# A nanobody against a Stenotrophomonas PAAR protein

The target was a PAAR domain-containing protein from Stenotrophomonas.

Target sequence: MPSPICQGDSTTGDGEVTRCQHASTHRINGHPLAVKGDYASCSLHPGEHSFVEGSSTHLANGLPIVLEGHLLSCGCHAIAGKAAHIKVE

Starting nanobody, numbered sequentially along the chain: EVQLVESGGGLVQPGGSLRLSCTTSTSISSLYSMGWYRQAPGKQRELVASIFSYGRTYYADSMKGRFTISRDNARNTVFLEMNNLTTEDTAVYYCNAAREISRYNGVAYWGQGTQVTVSS

The predicted pose of the binder on its target:
């Protein structure tokens, strides 16, 4: 069962989740929750990259939440940190 | 080590089309993703399109409907079909490939770039 991804979590590209569009309303322990289309930085790929995957069943404001292992547009993926103790079915 | 070689760039009139090719030194099936980036003079390098395992694709918003990324696994080649080109598409286009080293670490490979110039 994968964990949700939050702003500040790391990526396999030595980047981090930088912007979460629902930051004002959707947080886990004070950390903004990432949804499909949110951004992460990447040390391997210039620029910011958006999440192209998300949960098929769990939504925040109508958008799929991002779970550990979901892909970014550059091909890297996020690694759970801030909410690694929470598991999502 | 993965080597990437781009080809297919050149000079084209506005409204024209080009197809870029990127050939890899290894099997594409061993790569997690491939993609095309571009860098115009004075600008940051930006993602154009990506193709992932099982053929899933992603396009930057400004490229949707005009550009198509595809691959030929037998030839270890990824293509970018560019249609209805404008002067704003003038840039060096770079091929990229990414592979996971472990669950937590990846590596990226880049080609040397191919120039696309859209000018009347």
């Amino acid at each position: 069962m994968p964990s949700p991804i939050c702003q500040g979590d790391s990526t396999t590209g030595d980047g981090e989740v930088t912007r979460c569009q629902h930051a004002s309303t959707h947080r886990i322990n004070g950390h903004p929750l990432a949804v499909k289309g949110d951004y992460a930085s990447c040390s391997l790929h210039p620029g910011e990259h958006s999440f192209v995957e998300g949960s098929s069943t769990h939504l925040a404001n109508g958008l799929p939440i991002v779970l550990e292992g979901h892909l970014l547009s550059c091909g890297c993926h996020a690694i759970a940190g801030k909410a690694a103790h929470i598991k999502v079915e | 080590e993965v080597q990437l070689v781009e080809s297919g760039g050149g000079l084209v009139q506005p409204g024209g089309s080009l197809r870029l090719s990127c050939t890899t030194s290894t099997s594409i099936s061993s790569l997690y993703s491939m993609g095309w980036y571009r860098q115009a003079p004075g600008k940051q390098r930006e993602l154009v399109a990506s193709i992932f395992s099982y053929g899933r694709t992603y396009y930057a918003d400004s490229m949707k409907g005009r550009f198509t990324i595809s691959r030929d696994n037998a030839r270890n080649t990824v293509f970018l079909e560019m249609n209805n080109l404008t002067t704003e598409d003038t840039a060096v286009y770079y091929c990229n490939a990414a592979r996971e080293i472990s669950r937590y670490n990846g590596v990226a490979y880049w080609g040397q770039g191919t120039q696309v110039t859209v000018s009347s």

All structures and effects described here came from a predictive model and may not reflect real binding.

## The CDR loops facing target H77 and T12

The first step replaced Y with D at position 54 in CDR2 and E with R at position 100 in CDR3. The predicted effect on affinity was beneficial, and both were carried forward. Position 54 had no steady contact before or after. E100 had hydrogen-bonded to target H77, whereas the longer R100 lay against it. Binder Y32 also gained contact with target H77, and binder L47 with target H49. Neither replacement could be credited alone.

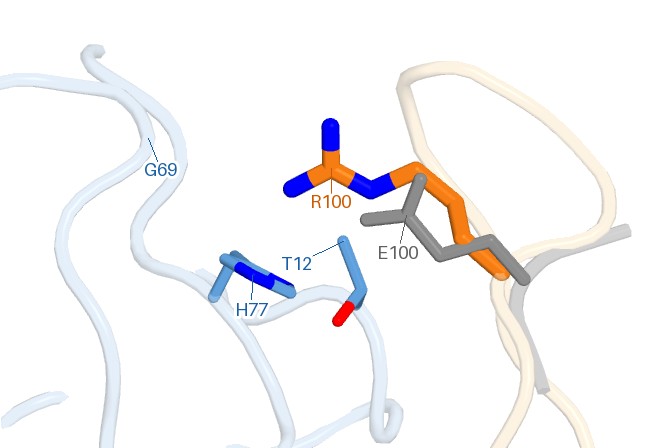
E to R at position 100 near target T12, G69 and H77, with the old side chain gray, the new one orange and target residues blue. In every panel, a dashed line is a polar contact in that particular model; the text goes by what most predictions agree on, which may be fewer bonds.

Next came N to L at position 96 and G to N at position 106, both in CDR3. The prediction flagged a possible large affinity loss, and no reliable bound structure emerged. N96 had hydrogen-bonded to target H45, which leucine's side chain cannot do, and G106 had made a backbone-to-backbone hydrogen bond with target T12. Either replacement might have been responsible.

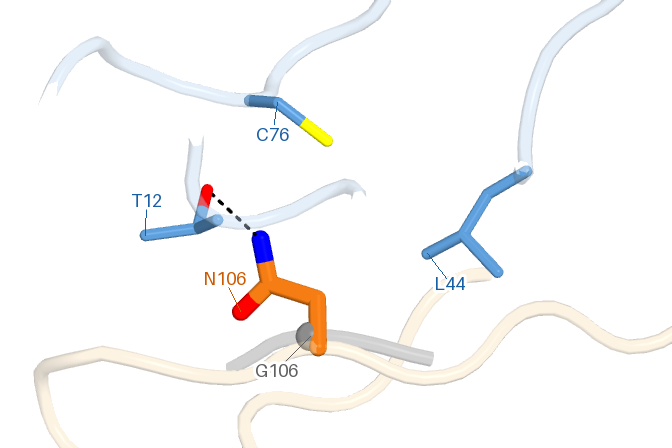
G to N at position 106, with target T12, L44 and C76.

The following step paired Y to N at position 32 in CDR1 with S to M at position 50 in CDR2. Benchmarked against the best design so far, it ranked about equally for predicted binding and was not kept. N32 still touched target H77, but M50 only grazed target S73, C74 and G75, losing serine's hydrogen bond to the S73 backbone. Binder R100 gained contact with target T12 and a salt bridge to E68, while target G75 exchanged binder F52 for A98. Gains and losses may have cancelled.

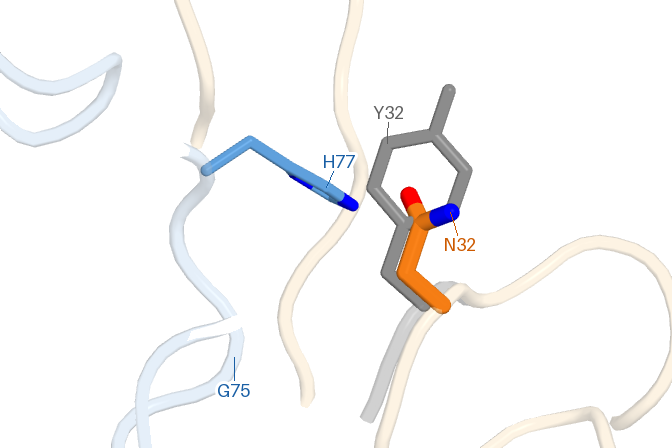
Y to N at position 32, with target G75 and H77.

With G to I at position 106, the binder was expected to bind less tightly than the best design so far. Isoleucine rested against target T12 and L44, but the backbone hydrogen bond to T12 disappeared. Binder R100 lost target H77, although Y32 reached target G75. Glycine probably allowed a close backbone approach that side-chain packing could not replace.

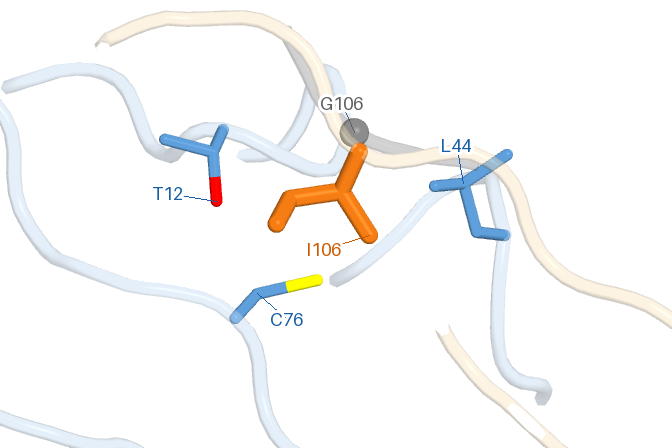
G to I at position 106, with target T12, L44 and C76.

After A to Y at position 98 in CDR3, predicted binding was tentatively much reduced. Alanine had just brushed target H45 and C74. Tyrosine hydrogen-bonded to target T12 and pressed against L44, H45, G75 and C76, while binder L47 lost target H49. The added contacts did not explain the decline, though the ring may have crowded a tight space.

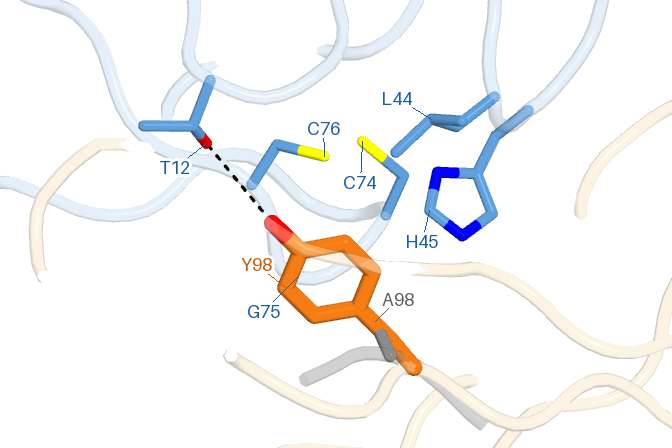
A to Y at position 98, with target T12, L44, H45, C74, G75 and C76.

## CDR2 and CDR3 across the target's strands

The next step combined F to Q at position 52 in CDR2 with R to K at position 100. The computed effect on affinity was strongly detrimental. F52 had covered target V52, L71, S73 and G75, but polar glutamine kept only G75. K100 no longer reached target H77 and scarcely met T12. The binder shifted, bringing its R103 against target I79 and its Y104 against S10. Both replacements gave up packing, so either could have contributed.

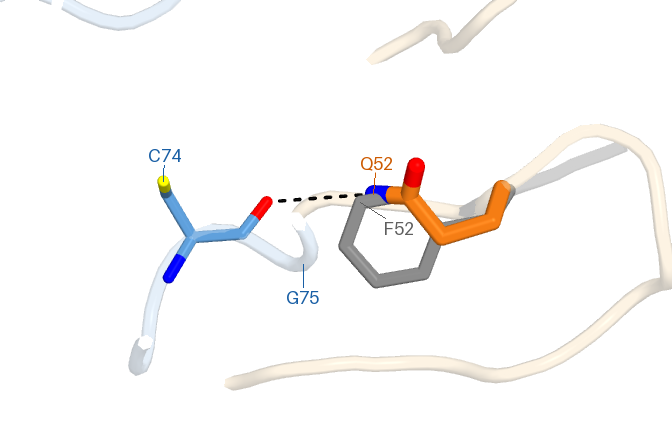
F to Q at position 52, with target C74 and G75 and the old binder laid onto the new pose.

R to Y at position 56 in CDR2 was flagged for a possible large loss of predicted affinity. Arginine had formed a salt bridge with target E53, and with tyrosine the binder could not be placed confidently. A neutral ring cannot supply that charge pairing, which suggested that the bridge helped anchor the loop.

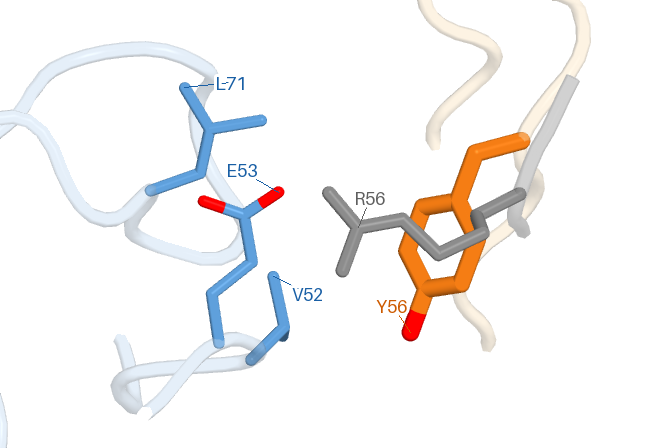
R to Y at position 56, with target V52, E53 and L71.

Another variant carried Y to H at position 58 in CDR2 and R to N at position 103 in CDR3. It ranked far below the best design so far for predicted binding and gave no dependable complex. Y58 had lain against target V52 and S73, and R103 had formed a salt bridge with target E68. Histidine offered a smaller, more polar ring and asparagine no charge, but their effects could not be separated.

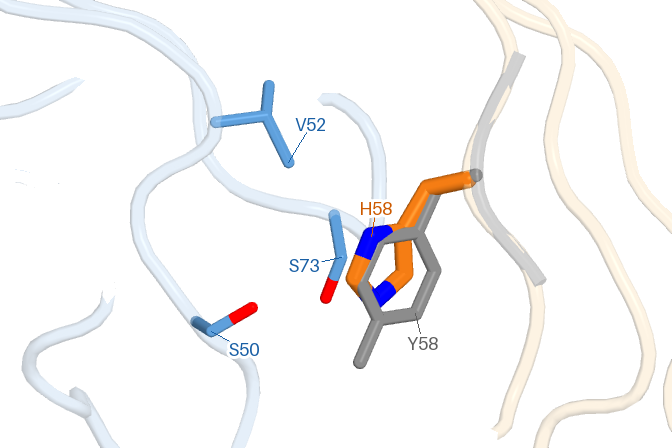
Y to H at position 58, with target S50, V52 and S73 and the variant laid onto the earlier design's pose.

The variant with Y to S at position 58 was expected to bind much less tightly than the best design so far. Serine hardly reached target V52 and S73, where tyrosine had packed. Both residues carry a hydroxyl, so the ring's reach and surface were probably what mattered.

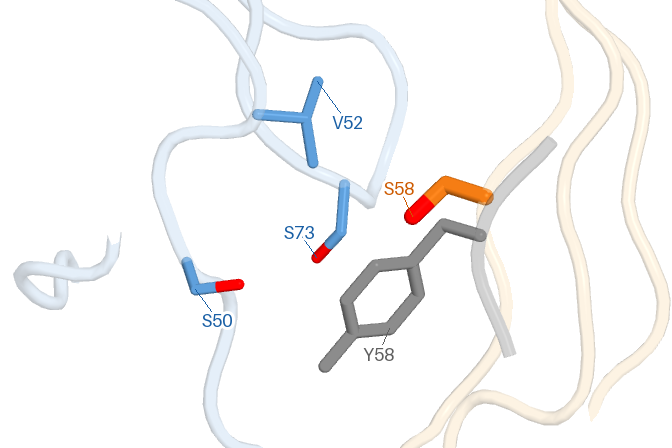
Y to S at position 58, with target S50, V52 and S73.

## Backbone contacts at target T12 and S73

After G to Y at position 106, modelled binding was tentatively much weaker, and the binder's placement became uncertain. Glycine had brought its backbone close enough to hydrogen-bond with target T12. Together with the isoleucine result, this suggested that the turn needed glycine's small size or backbone flexibility.

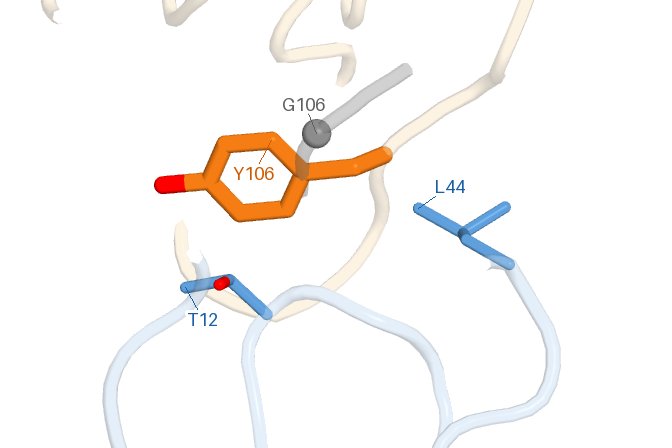
G to Y at position 106, with target T12 and L44.

For S to G at position 50, the expected effect on affinity was severely detrimental, with no trustworthy bound structure. Glycine removed the hydroxyl that had bonded to the backbone of target S73. Yet the earlier methionine variant had lost that bond and held level, so an empty space or a looser backbone may also have contributed.

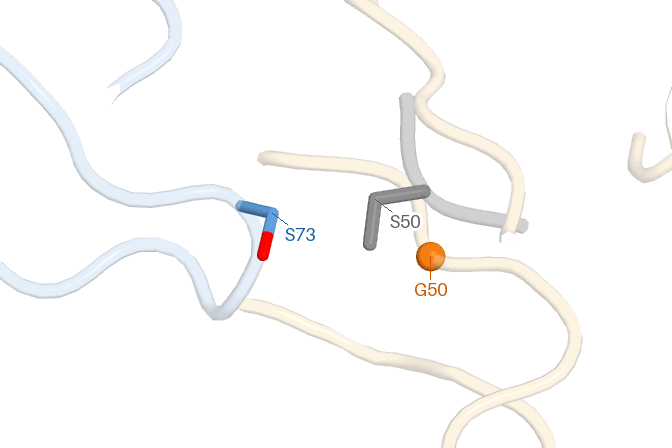
S to G at position 50, with target S73.

## The patch around target V52 and L71, and its neighbours

F to S at position 52 drew a flag for a possible loss of computed affinity. Of the patch phenylalanine had covered, serine only skimmed target L71. Binder Y32 and R100 left target H77 for C76 and T12 respectively, binder S33 met target G75, and G106 lost its backbone bond to target T12. The ring apparently helped seat the other loops as well as covering a hydrophobic surface.

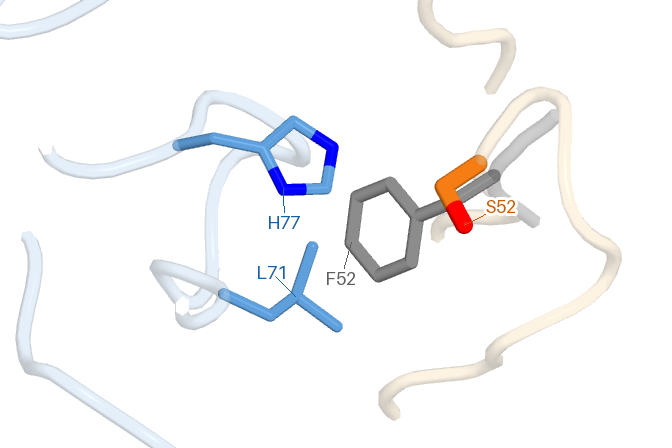
F to S at position 52, with target L71 and H77 and the old binder laid onto the new pose.

The next step joined Y to R at position 58 with Y to F at position 104 in CDR3. Against the best design so far, it ranked far lower for predicted binding, and no convincing complex formed. Arginine put a flexible, charged chain where a ring had met target V52 and S73. Phenylalanine kept the ring that had touched target I79 but lacked its hydroxyl. The serine result made position 58 a plausible cause without clearing position 104.

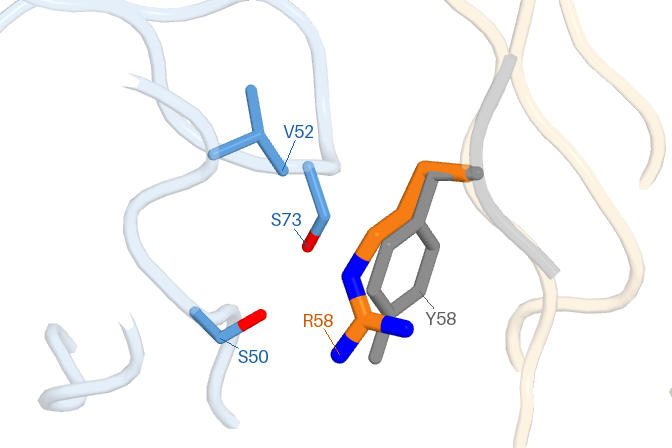
Y to R at position 58, with target S50, V52 and S73 and the variant laid onto the earlier design's pose.

With F to M at position 52 and A to D at position 108 in CDR3, the binder was expected to hold the target far less tightly than the best design so far. Its position on the target was unresolved. Methionine lacked the flat face that had covered target V52 and L71, and aspartate put a charge where alanine had nestled against target H45. Either could have been costly.

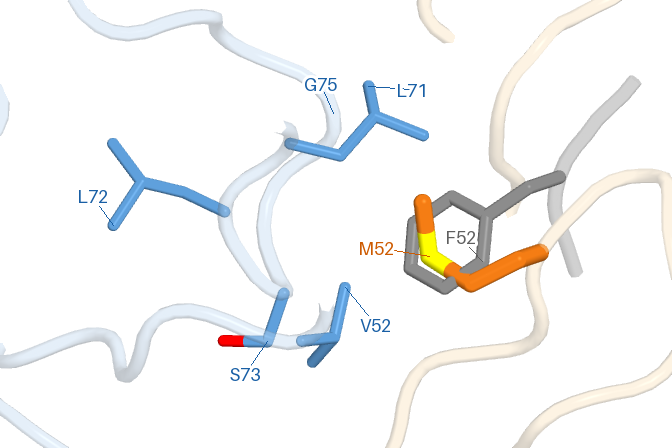
F to M at position 52, with target V52, L71, L72, S73 and G75.

After S to L at position 50, predicted binding tentatively fell a long way, leaving no reliable placement. Leucine could not make serine's hydrogen bond to the target S73 backbone. Its branched shape may also have fitted worse than flexible methionine, although methionine had only been tried alongside another replacement.

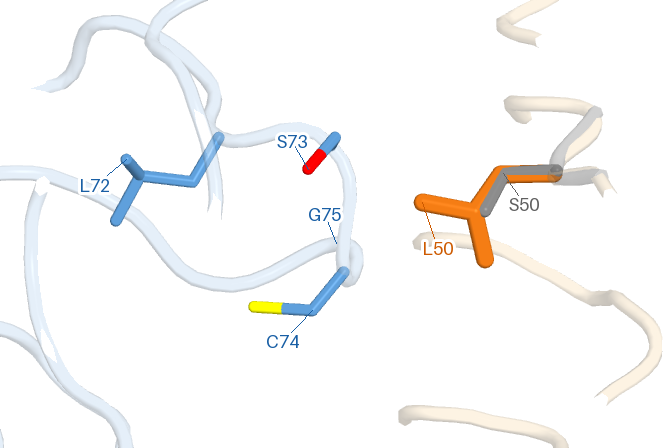
S to L at position 50, with target L72, S73, C74 and G75 and the variant laid onto the earlier design's pose.

F to L at position 52 was then combined with Y to F at position 104. The modelled effect on affinity was strongly detrimental, and the complex was again uncertain. Leucine offered less surface for the patch around target V52 and L71, while position 104 lost its hydroxyl beside target I79. Neither replacement was tested alone, so the cause remained open.

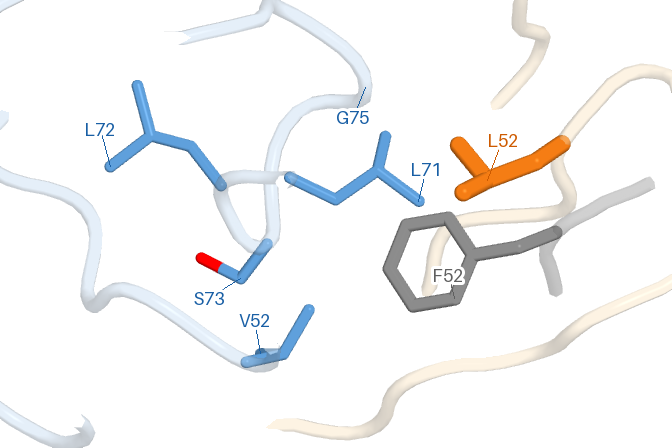
F to L at position 52, with target V52, L71, L72, S73 and G75.

## CDR1 and CDR3 beside target G75

Y to N at position 32, this time alone, was flagged as a possible gain in predicted affinity and was carried forward. Asparagine kept tyrosine's contact with target H77. Binder A98 took over target G75 from F52, and R100 gained target T12. The smaller residue may have let CDR3 settle closer. The result also suggested that methionine at position 50 had offset this benefit in the earlier pair.

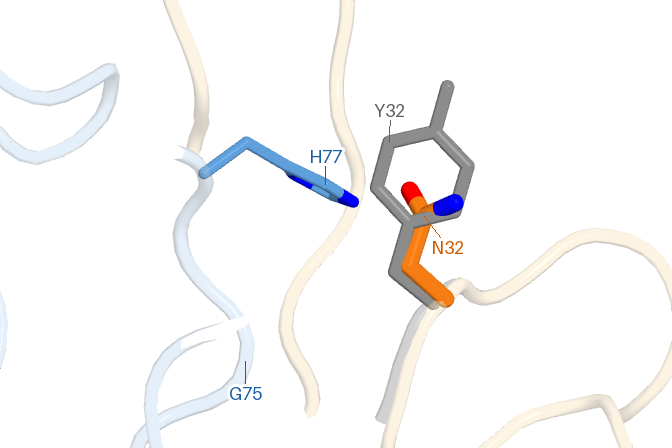
Y to N at position 32, with target G75 and H77.

Benchmarked against this new best design so far, A to T at position 98 ranked about equally for predicted binding and was not kept. Threonine retained alanine's contact with target G75, packed against H45, and hydrogen-bonded to H45 and the C74 backbone. Those bonds may only have repaid the cost of burying a hydroxyl. Unlike tyrosine, threonine seemed small enough to fit.

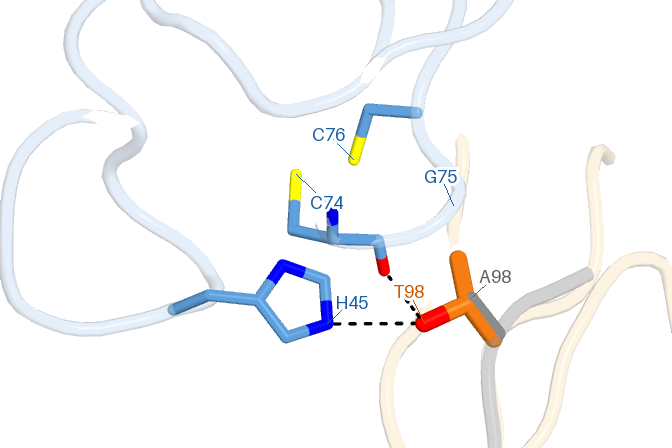
A to T at position 98, with target H45, C74, G75 and C76.

## What the target wants from a binder

The best design overall carried Y to N at position 32, Y to D at position 54 and E to R at position 100. It ranked far above the start for predicted binding and had a confidently modelled interface.

Final sequence: EVQLVESGGGLVQPGGSLRLSCTTSTSISSLNSMGWYRQAPGKQRELVASIFSDGRTYYADSMKGRFTISRDNARNTVFLEMNNLTTEDTAVYYCNAARRISRYNGVAYWGQGTQVTVSS

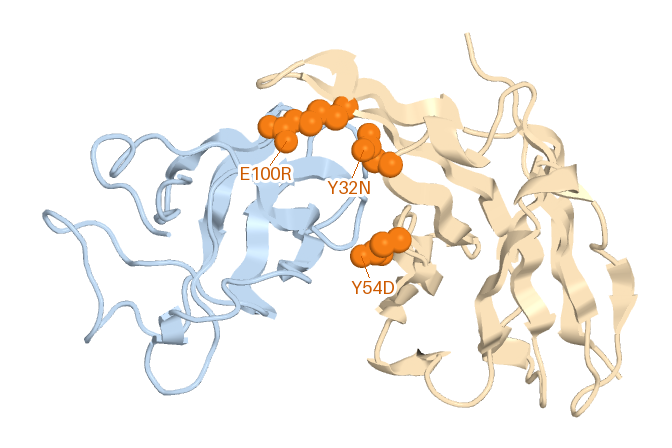
The final complex, with the target pale blue, the binder pale orange and side chains that differ from the start as orange spheres.

The predictions favored aromatic rings at binder positions 52 and 58 over the target's V52, L71 and S73 patch, with R56 paired to target E53. They favored serine at binder position 50 and glycine at 106, for bonds to the backbones of target S73 and T12. Near target G75 and H77, they preferred asparagine to tyrosine at 32 and a small residue, alanine or threonine, at 98. R100 lay against target T12 and H77, though its benefit was never separated from that of D54.

Binder N96 and A108 at target H45, R103 at E68 and Y104 at I79 also belonged to the interface, but were changed only in pairs. Framework residues Y37, R45, L47 and W110 together covered target H45, P46, H49 and S73 and were never varied.

The predictions argued against shrinking the CDR2 rings, removing the charge at 56, putting glycine or leucine at 50, adding a side chain at 106 or placing a large ring at 98. Extra contacts alone did not reliably improve predicted binding.